The target was a pyridoxamine 5'-phosphate oxidase family protein from Thermomonosporaceae.

Target sequence: MHADADASSELEVLDEAVCRVLLRSVPIGRVVFTHQALPRIQPVPFALDGDDVVIRVPAGSTLAAAARDAIVAFEVDDYDAVRRTGWSVVVVGRAHRVTSPEKIAELRDLGLRTWTPGPGPGEGYIRIVPEILSGRRIRGRDLRP

Starting minibinder sequence: SEEEEEEELEELEEMFKELFEEVLEKMAATHSPEERRQLRAELSALADTYMEEKRAIRAARRQ

Folding the sequences together gives this model.
């Protein structure tokens, strides 16, 4: 019997309020989506519009094509490899293209352009509406007694 | 009672909301990667304290 099975690293489940705060604390996340029945992962700069994740994408990209009411995941994290501690937050929800000209103008003014030099012609925005928000904190195993 | 527990949790959430906002505002204002890294650590420590205080409130009401 391996009675010491809990000697591994501690994972703490984060509540939703903490997840929302942490999501606001980093500028880059990863969109996980399906293309041709295969998973794709794309690092992107993002902004928050209320609780929604907003990402600027080129028209015609595989991500833009996938954002037709499809379920995607969006992940952010921050780890300190030296201290072996960190956290991750995952948003799972439906992705939609933003079509309102007024909302597009609003998103442009809010600052997504500061993370992407010079907007290209034919770019648009994708909104991910959170349906599931979860997070975990990782503590390293080399903690002092 | 459940109503008293819920009120205490709401007050805790409101207090920590202000503390979280203060750190997030400092993070938005800084241009130093080192300072931003320190502020993220402070935010994480605040989050740990918040969750610990919530657990304490819930444990006290189970008696």
């Amino acid at each position: 019997m391996h009675a010491d099975a809990d000697a591994s690293s501690e994972l703490e489940v984060l509540d939703e309020a903490v997840c929302r705060v942490l999501l606001r604390s980093v500028p880059i996340g990863r969109v996980v989506f399906t293309h041709q029945a295969l998973p794709r992962i794309q690092p992107v700069p993002f902004a928050l519009d209320g609780d929604d994740v907003v990402i600027r994408v080129p028209a015609g990209s595989t991500l833009a094509a996938a954002a037709r009411d499809a379920i995607v995941a969006f992940e952010v994290d921050d780890y300190d490899a030296v201290r072996r501690t960190g956290w991750s937050v995952v948003v799972v929800g439906r992705a939609h293209r933003v079509t309102s000209p007024e909302k597009i103008a609003e998103l442009r003014d809010l600052g997504l352009r500061t993370w992407t030099p010079g907007p290209g012609p034919g770019e648009g925005y994708i909104r991910i509406v959170p349906e599931i928000l979860s997070g975990r904190r990782i503590r390293g195993r080399d903690l002092r007694p | 009672s459940e109503e008293e527990e819920e009120e205490e949790l709401e007050e805790l959430e409101e207090m920590f909301k202000e503390l979280f906002e203060e750190v997030l505002e400092k993070m938005a204002a800084t241009h130093s990667p080192e300072e931003r890294r320190q502020l993220r650590a402070e935010l994480s420590a605040l989050a740990d304290t918040y969750m610990e205080e919530k657990r304490a409130i819930r444990a006290a009401r189970r008696q």

All structures and binding outcomes here are computational predictions, and none comes from an assay.

## Variant 1: positions 20 and 40

F20→E and R40→K, when placed in the starting binder, shifted predicted binding very unfavorably. Binder F20, on helix 1, had rested against target V21, while binder R40, on helix 2, had formed a salt bridge with target D78. The variant had no reliable pose. Putting a charge against valine was a plausible cost, and the starting design remained the baseline.

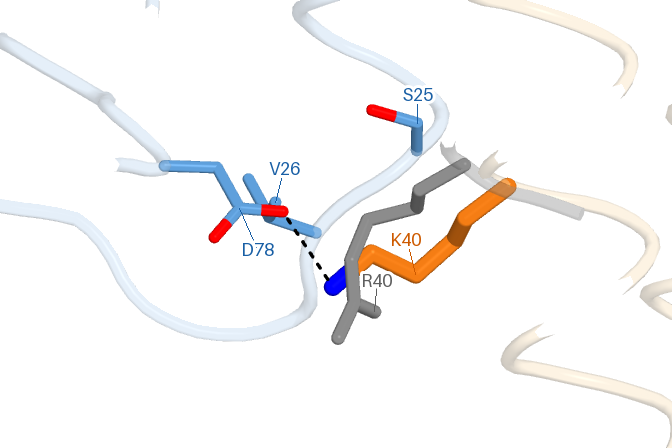
R40→K near target S25, V26 and D78, with the old side chain gray, the new one orange and target residues blue. These views use one predicted model apiece and draw its polar contacts as dashes; the text follows the consensus of the predictions, so the two can differ.

## Variant 2: positions 25 and 41

E25→Q and A41→R gave what was predicted to be a better binder, and both were carried forward. Binder position 25 made no lasting contact before or after. The new R41 reached target R83, where alanine had made no steady contact. Arginines can stack, but their charges repel, so the contacts did not clearly explain the gain.

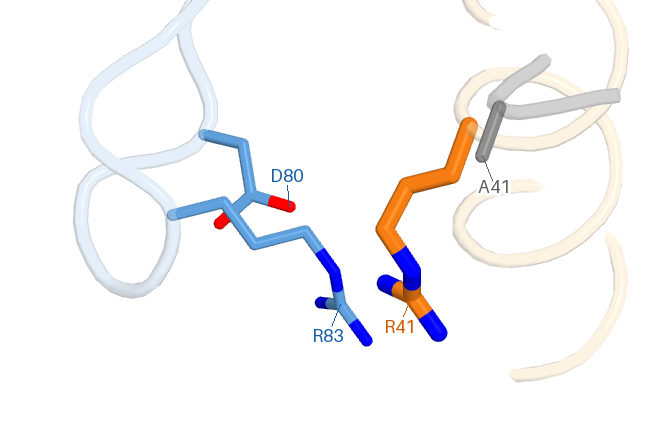
A41→R beside target D80 and R83.

## Variant 3: position 47

The modelled grip of the A47→I variant tightened. Alanine had touched only target V18, whereas isoleucine reached both V18 and L22. The larger side chain probably filled this hydrophobic patch better, outweighing the packing lost between binder R41 and target R83 and between binder M51 and target V18. I47 joined the baseline.

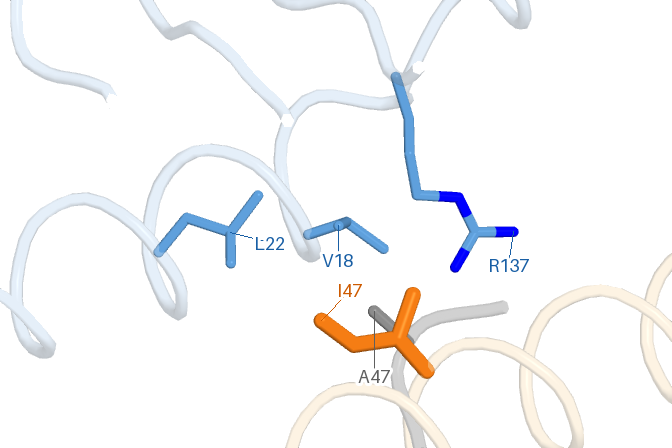
A47→I with target V18, L22 and R137.

## Variant 4: positions 27, 40 and 43

In the variant with M27→F, R40→E and L43→Y, predicted recognition of the target was far poorer. Binder M27 had lain against target S25, and binder L43 against target V21. No dependable pose emerged. The rings may have crowded the target helix, and the new glutamate may have repelled target D78, the arginine's former partner. The baseline stood.

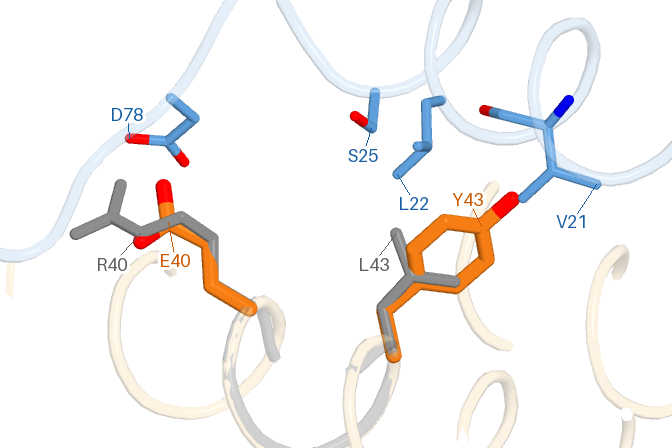
L43→Y and R40→E laid onto the baseline pose, near target V21, L22, S25 and D78.

## Variant 5: positions 20, 24 and 40

F20→Y, L24→V and R40→K, placed in the baseline, shifted computed binding sharply for the worse and were dropped. Tyrosine still touched target V21, and lysine still paired with target D78. Leucine, however, had spanned target V21, R24 and S25, while valine reached only S25. Binder M27, L43 and I47 also lost contacts as E13 and F16 gained some, suggesting a less favorable seating.

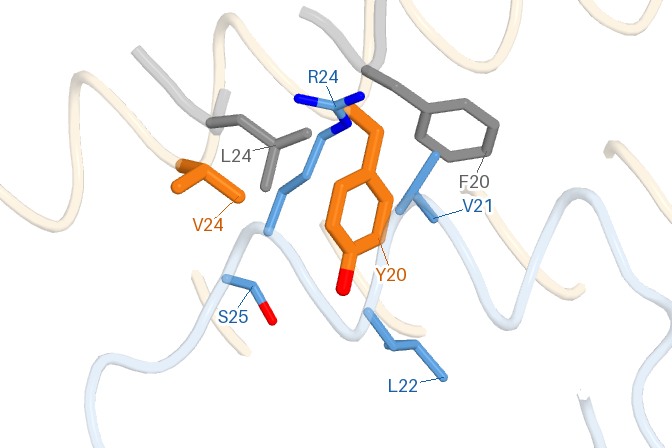
L24→V and F20→Y facing target V21, L22, R24 and S25.

## Variant 6: positions 20 and 41

With F20→I and R41→S, the binder was expected to be poorer than the baseline, which was retained. Neither side chain at binder position 41 held a steady contact. Isoleucine preserved the contact with target V21, but binder L43 lost its own, and binder F16 and I47 picked up new ones. Exchanging a flat ring for a branched chain may have disturbed the surrounding packing.

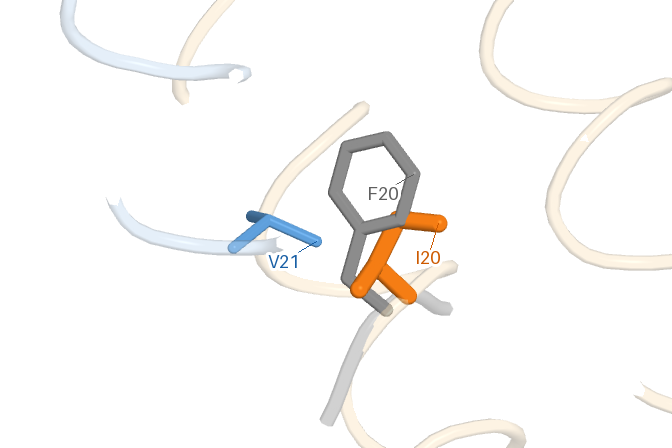
F20→I next to target V21.

## Variant 7: positions 31, 44 and 48

With H31→D, S44→Q and D48→S, the predicted grip tightened. Binder S44 had only grazed target R137, but the longer glutamine hydrogen-bonded to it, including through backbone, and leaned on target L143. Binder position 48 traded a salt bridge with target R137 for a hydrogen bond, while loop position 31 stayed out of steady contact. The new hydrogen bonds probably helped, although no replacement was tested alone. All three entered the baseline.

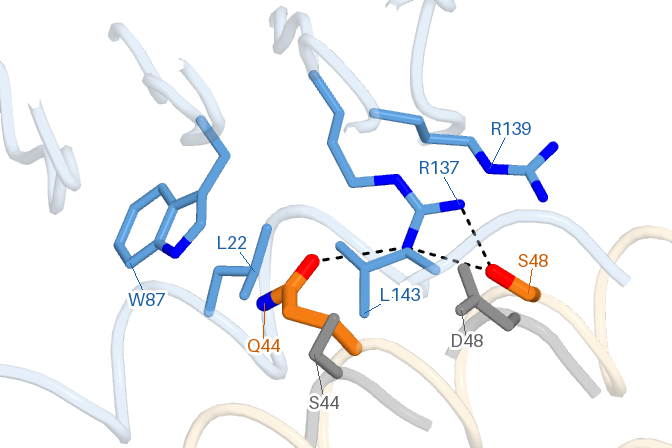
S44→Q and D48→S among target W87, R137, R139 and L143.

## Variant 8: positions 20, 44 and 52

In the variant with F20→Y, Q44→V and E52→W, computed recognition was much poorer, so none was kept. The pose was uncertain, but a valine side chain could not have reproduced glutamine's hydrogen bonding to target R137. The added hydroxyl near target V21 may also have mattered, as may the bulky tryptophan where glutamate had just brushed target P145.

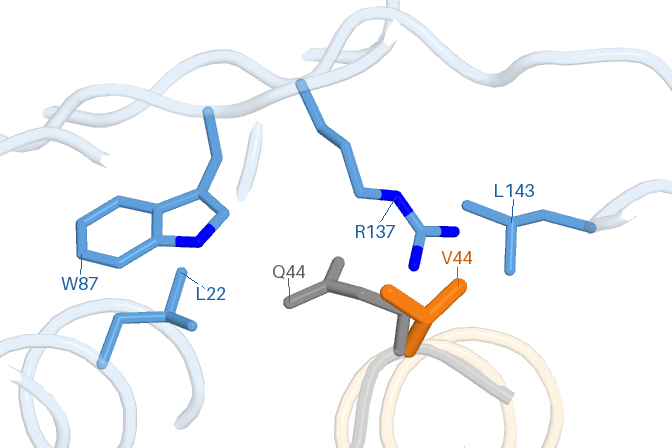
Q44→V laid onto the baseline pose, with target L22, W87, R137 and L143.

## Variant 9: positions 20, 24 and 40

F20→I, L24→R and R40→L shifted predicted binding very unfavorably and left no trustworthy pose. The new arginine put a positive charge where leucine had lain against target R24 and S25, which may have caused repulsion. The other replacements removed the ring beside target V21 and the charged partner of target D78. The baseline was unchanged.

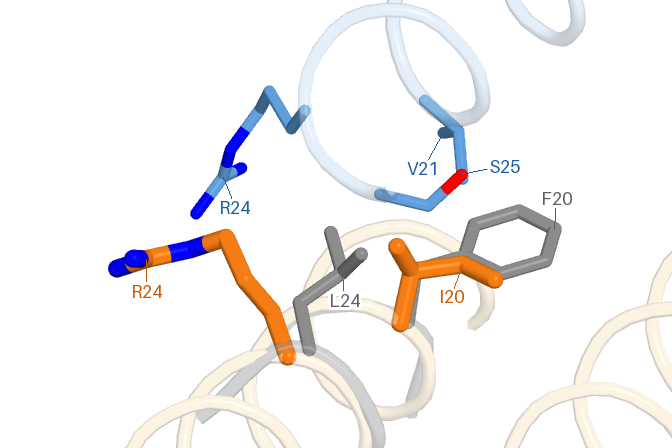
L24→R and F20→I laid onto the baseline pose, facing target V21, R24 and S25.

## Variant 10: positions 48, 50 and 54

S48→E, Y50→K and K54→N made a far poorer predicted binder and were discarded. The salt bridge to target D15 moved from binder position 54 to 50, and tyrosine's packing against target V18 disappeared. Binder E48 touched target R137 without serine's hydrogen bond, and binder Q44 lost its bonds to that arginine while meeting target W87. The relocated salt bridge apparently could not cover these losses.

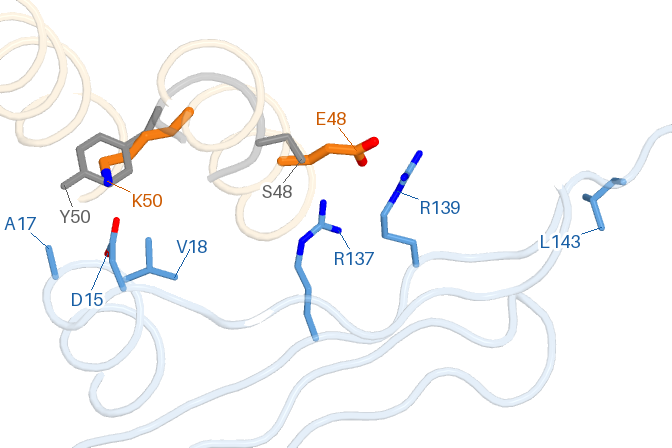
Y50→K and S48→E with target D15, V18 and R137.

## Variant 11: positions 20, 24 and 40

With F20→W, L24→V and R40→A, the modelled grip loosened greatly, and the baseline held. The binder could not be placed with confidence. A larger ring at target V21 and a shorter chain at target R24 and S25 may have spoiled the fit between helices. Alanine also offered no charge to target D78.

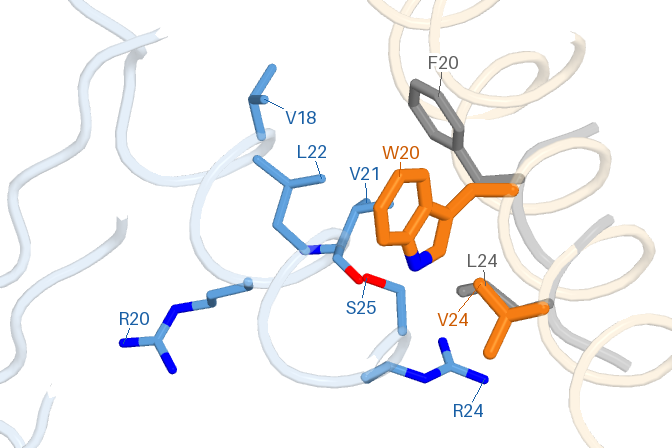
F20→W and L24→V laid onto the baseline pose, along target V18, V21, R24 and S25.

## Variant 12: positions 27, 40 and 41

In the variant with M27→L, R40→N and R41→N, predicted recognition was about intact, though the baseline was not replaced. Packing against target S25 and the salt bridge to target D78 both faded to glancing contacts. Binder position 41 shed its like-charge approach to target R83 and just grazed target L143. Either the salt bridge mattered little, or reduced repulsion offset its loss.

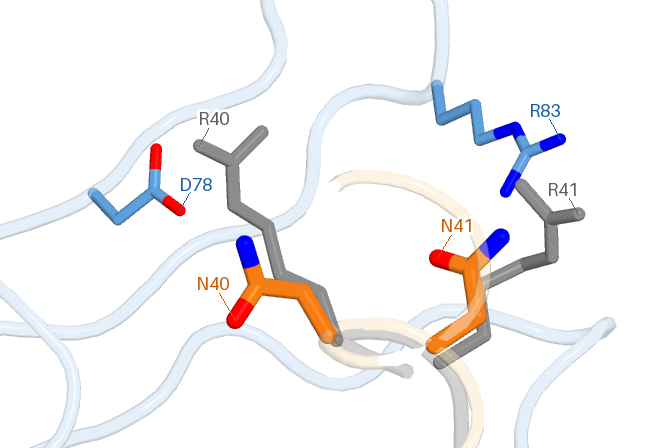
R41→N and R40→N near target D78 and R83.

## Variant 13: positions 27 and 51

M27→D and M51→D, placed in the baseline, shifted computed binding strongly for the worse and were not kept. Binder D27 scarcely reached target S25, where methionine had packed. Binder D51 gave up methionine's contact with target L14 and sat near target E12. Lost packing and repulsion between acids probably outweighed a new contact between binder E13 and target A17.

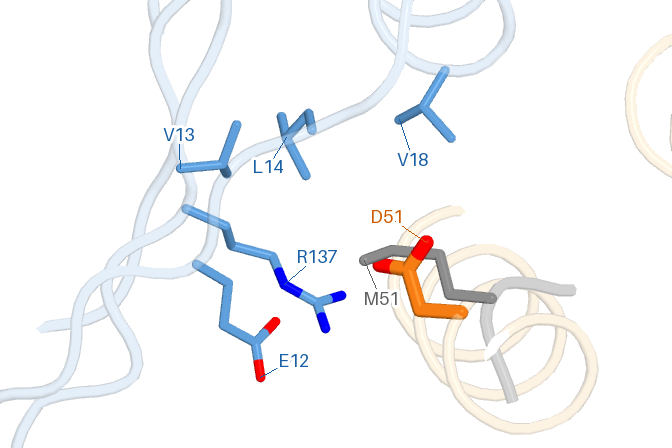
M51→D beside target E12, L14 and V18.

## Variant 14: positions 47 and 54

With I47→M and K54→E, the binder was predicted to be far poorer than the baseline, which stayed in place. No pose was convincing. Reversing the lysine's charge presumably turned a salt bridge with target D15 into repulsion, and flexible methionine may have fitted target V18 and L22 less snugly than isoleucine.

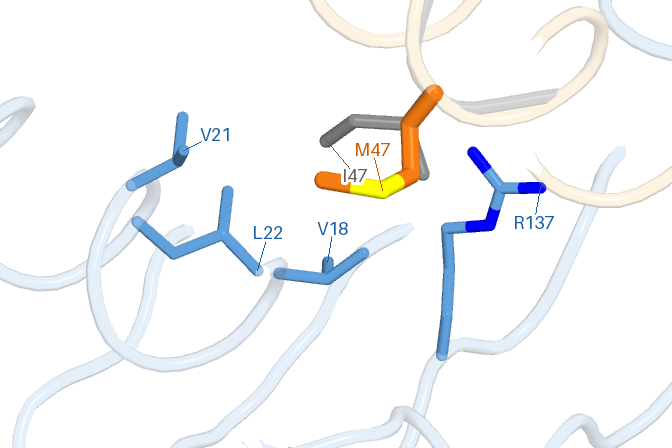
I47→M laid onto the baseline pose, with target V18, V21, L22 and R137.

## Variant 15: positions 43 and 44

The computed grip of the variant with L43→P and Q44→K loosened drastically, and both replacements were dropped. The pose was unreliable. Proline removed the leucine that had met target V21 and, lacking a backbone amide hydrogen, may have disrupted binder helix 2. Lysine substituted a like charge for a hydrogen-bonding partner of target R137.

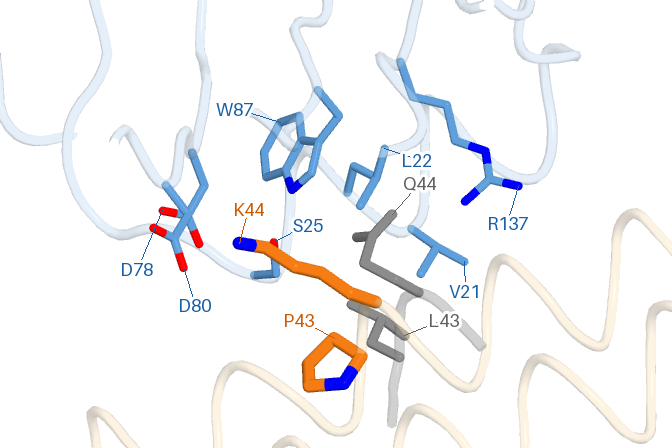
Q44→K and L43→P near target V21, L22, W87 and R137.

## Variant 16: positions 13, 18 and 38

In the variant with E13→L, E18→P and Q38→E, predicted recognition was better, and all three joined the baseline. Binder E13 had only skimmed target A17, whereas leucine settled against it. Binder positions 18 and 38 had no lasting contacts before or after. The added hydrophobic contact was a plausible cause, but effects of the proline on helix shape, or of altered charge, could not be separated from it.

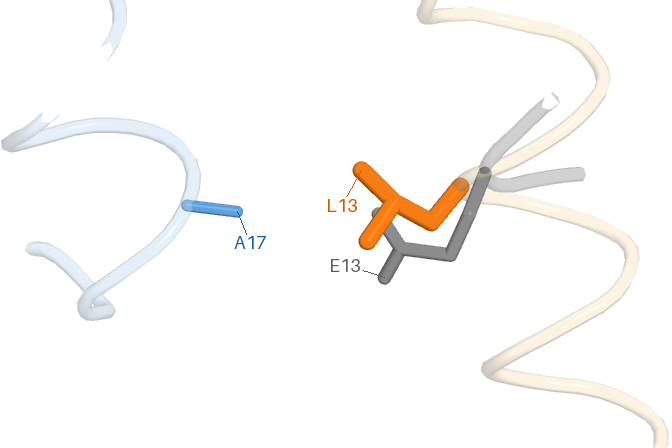
E13→L next to target A17.

## Variant 17: positions 44 and 47

Q44→M and I47→F shifted predicted binding very unfavorably and were rejected. Phenylalanine reached target L14 and R137 as well as V18 and L22, but methionine lost glutamine's hydrogen bonds to target R137 and made only faint contacts. Binder L24 also slipped off target S25, and binder R55 approached the like-charged target R137, although binder R41 moved away from target R83. The ring may have been too bulky, or simply unable to repay the lost bonds.

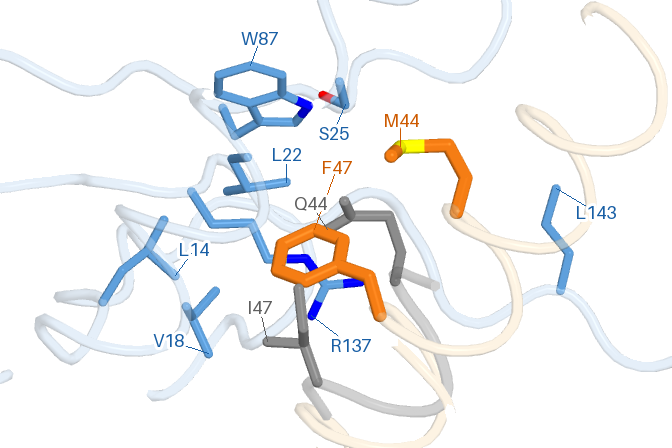
I47→F and Q44→M among target L14, V18, L22, W87 and R137.

## Variant 18: positions 21, 24 and 50

E21→R, L24→D and Y50→M gave a much poorer predicted binder with no dependable pose, and the baseline remained. Binder E21 had formed a salt bridge with target R24, which arginine would probably repel. Aspartate put a charge where leucine had covered target V21, R24 and S25. Methionine lacked both tyrosine's hydroxyl for target D15 and its ring for target V18.

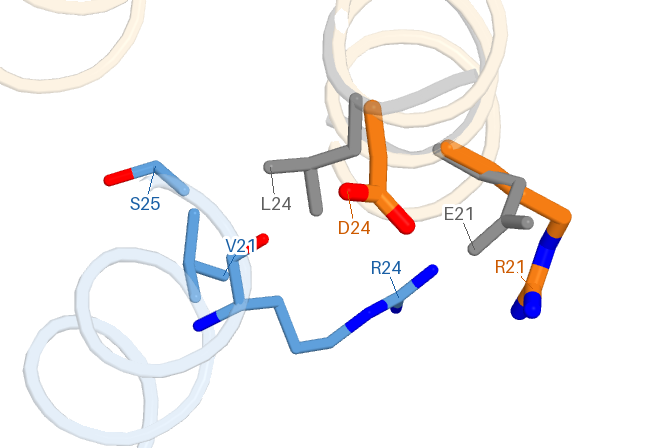
L24→D and E21→R laid onto the baseline pose, facing target V21, R24 and S25.

## What the predictions favored

Variant 16 was the best design overall, with far better predicted binding than the start and a confidently modelled interface. It carried E13→L, E18→P, E25→Q, H31→D, Q38→E, A41→R, S44→Q, A47→I and D48→S.

Final sequence: SEEEEEEELEELLEMFKPLFEEVLQKMAATDSPEERRELRRELQALISTYMEEKRAIRAARRQ

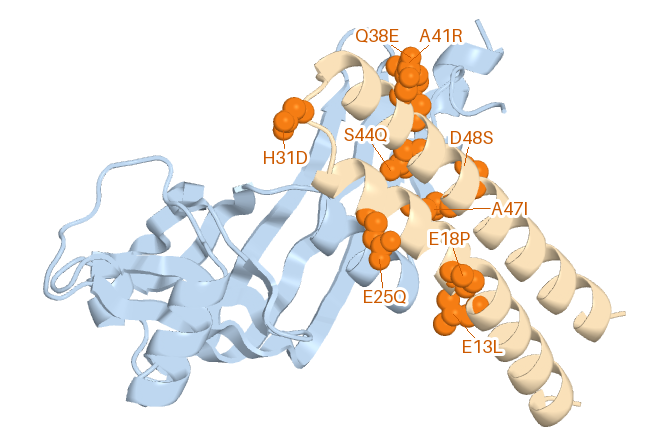
The final complex, with the target pale blue, the binder pale orange and side chains that differ from the start as orange spheres.

The predictions favored hydrophobic side chains along the target helix from A17 to S25, supplied by binder L13, F20, L24, M27, L43, I47 and Y50, with binder M51 covering target L14. Isoleucine at binder position 47 was the only gain traced to a single replacement. Every variant that altered binder F20 or L24 fared worse, though always with other replacements present.

Around this core, the predictions favored neutral hydrogen-bonding partners for target R137, namely binder Q44 and S48. Opposite charges paired binder E21 with target R24, binder K54 with target D15, and binder R55 with target E12. The bridge from binder R40 to target D78 appeared dispensable in at least one combination.

With the caution that these lessons came from combined replacements, the predictions argued against charges in the hydrophobic core, larger rings at already fitted positions, reversed salt bridges, proline within helix 2 and loss of the hydrogen bonds to target R137.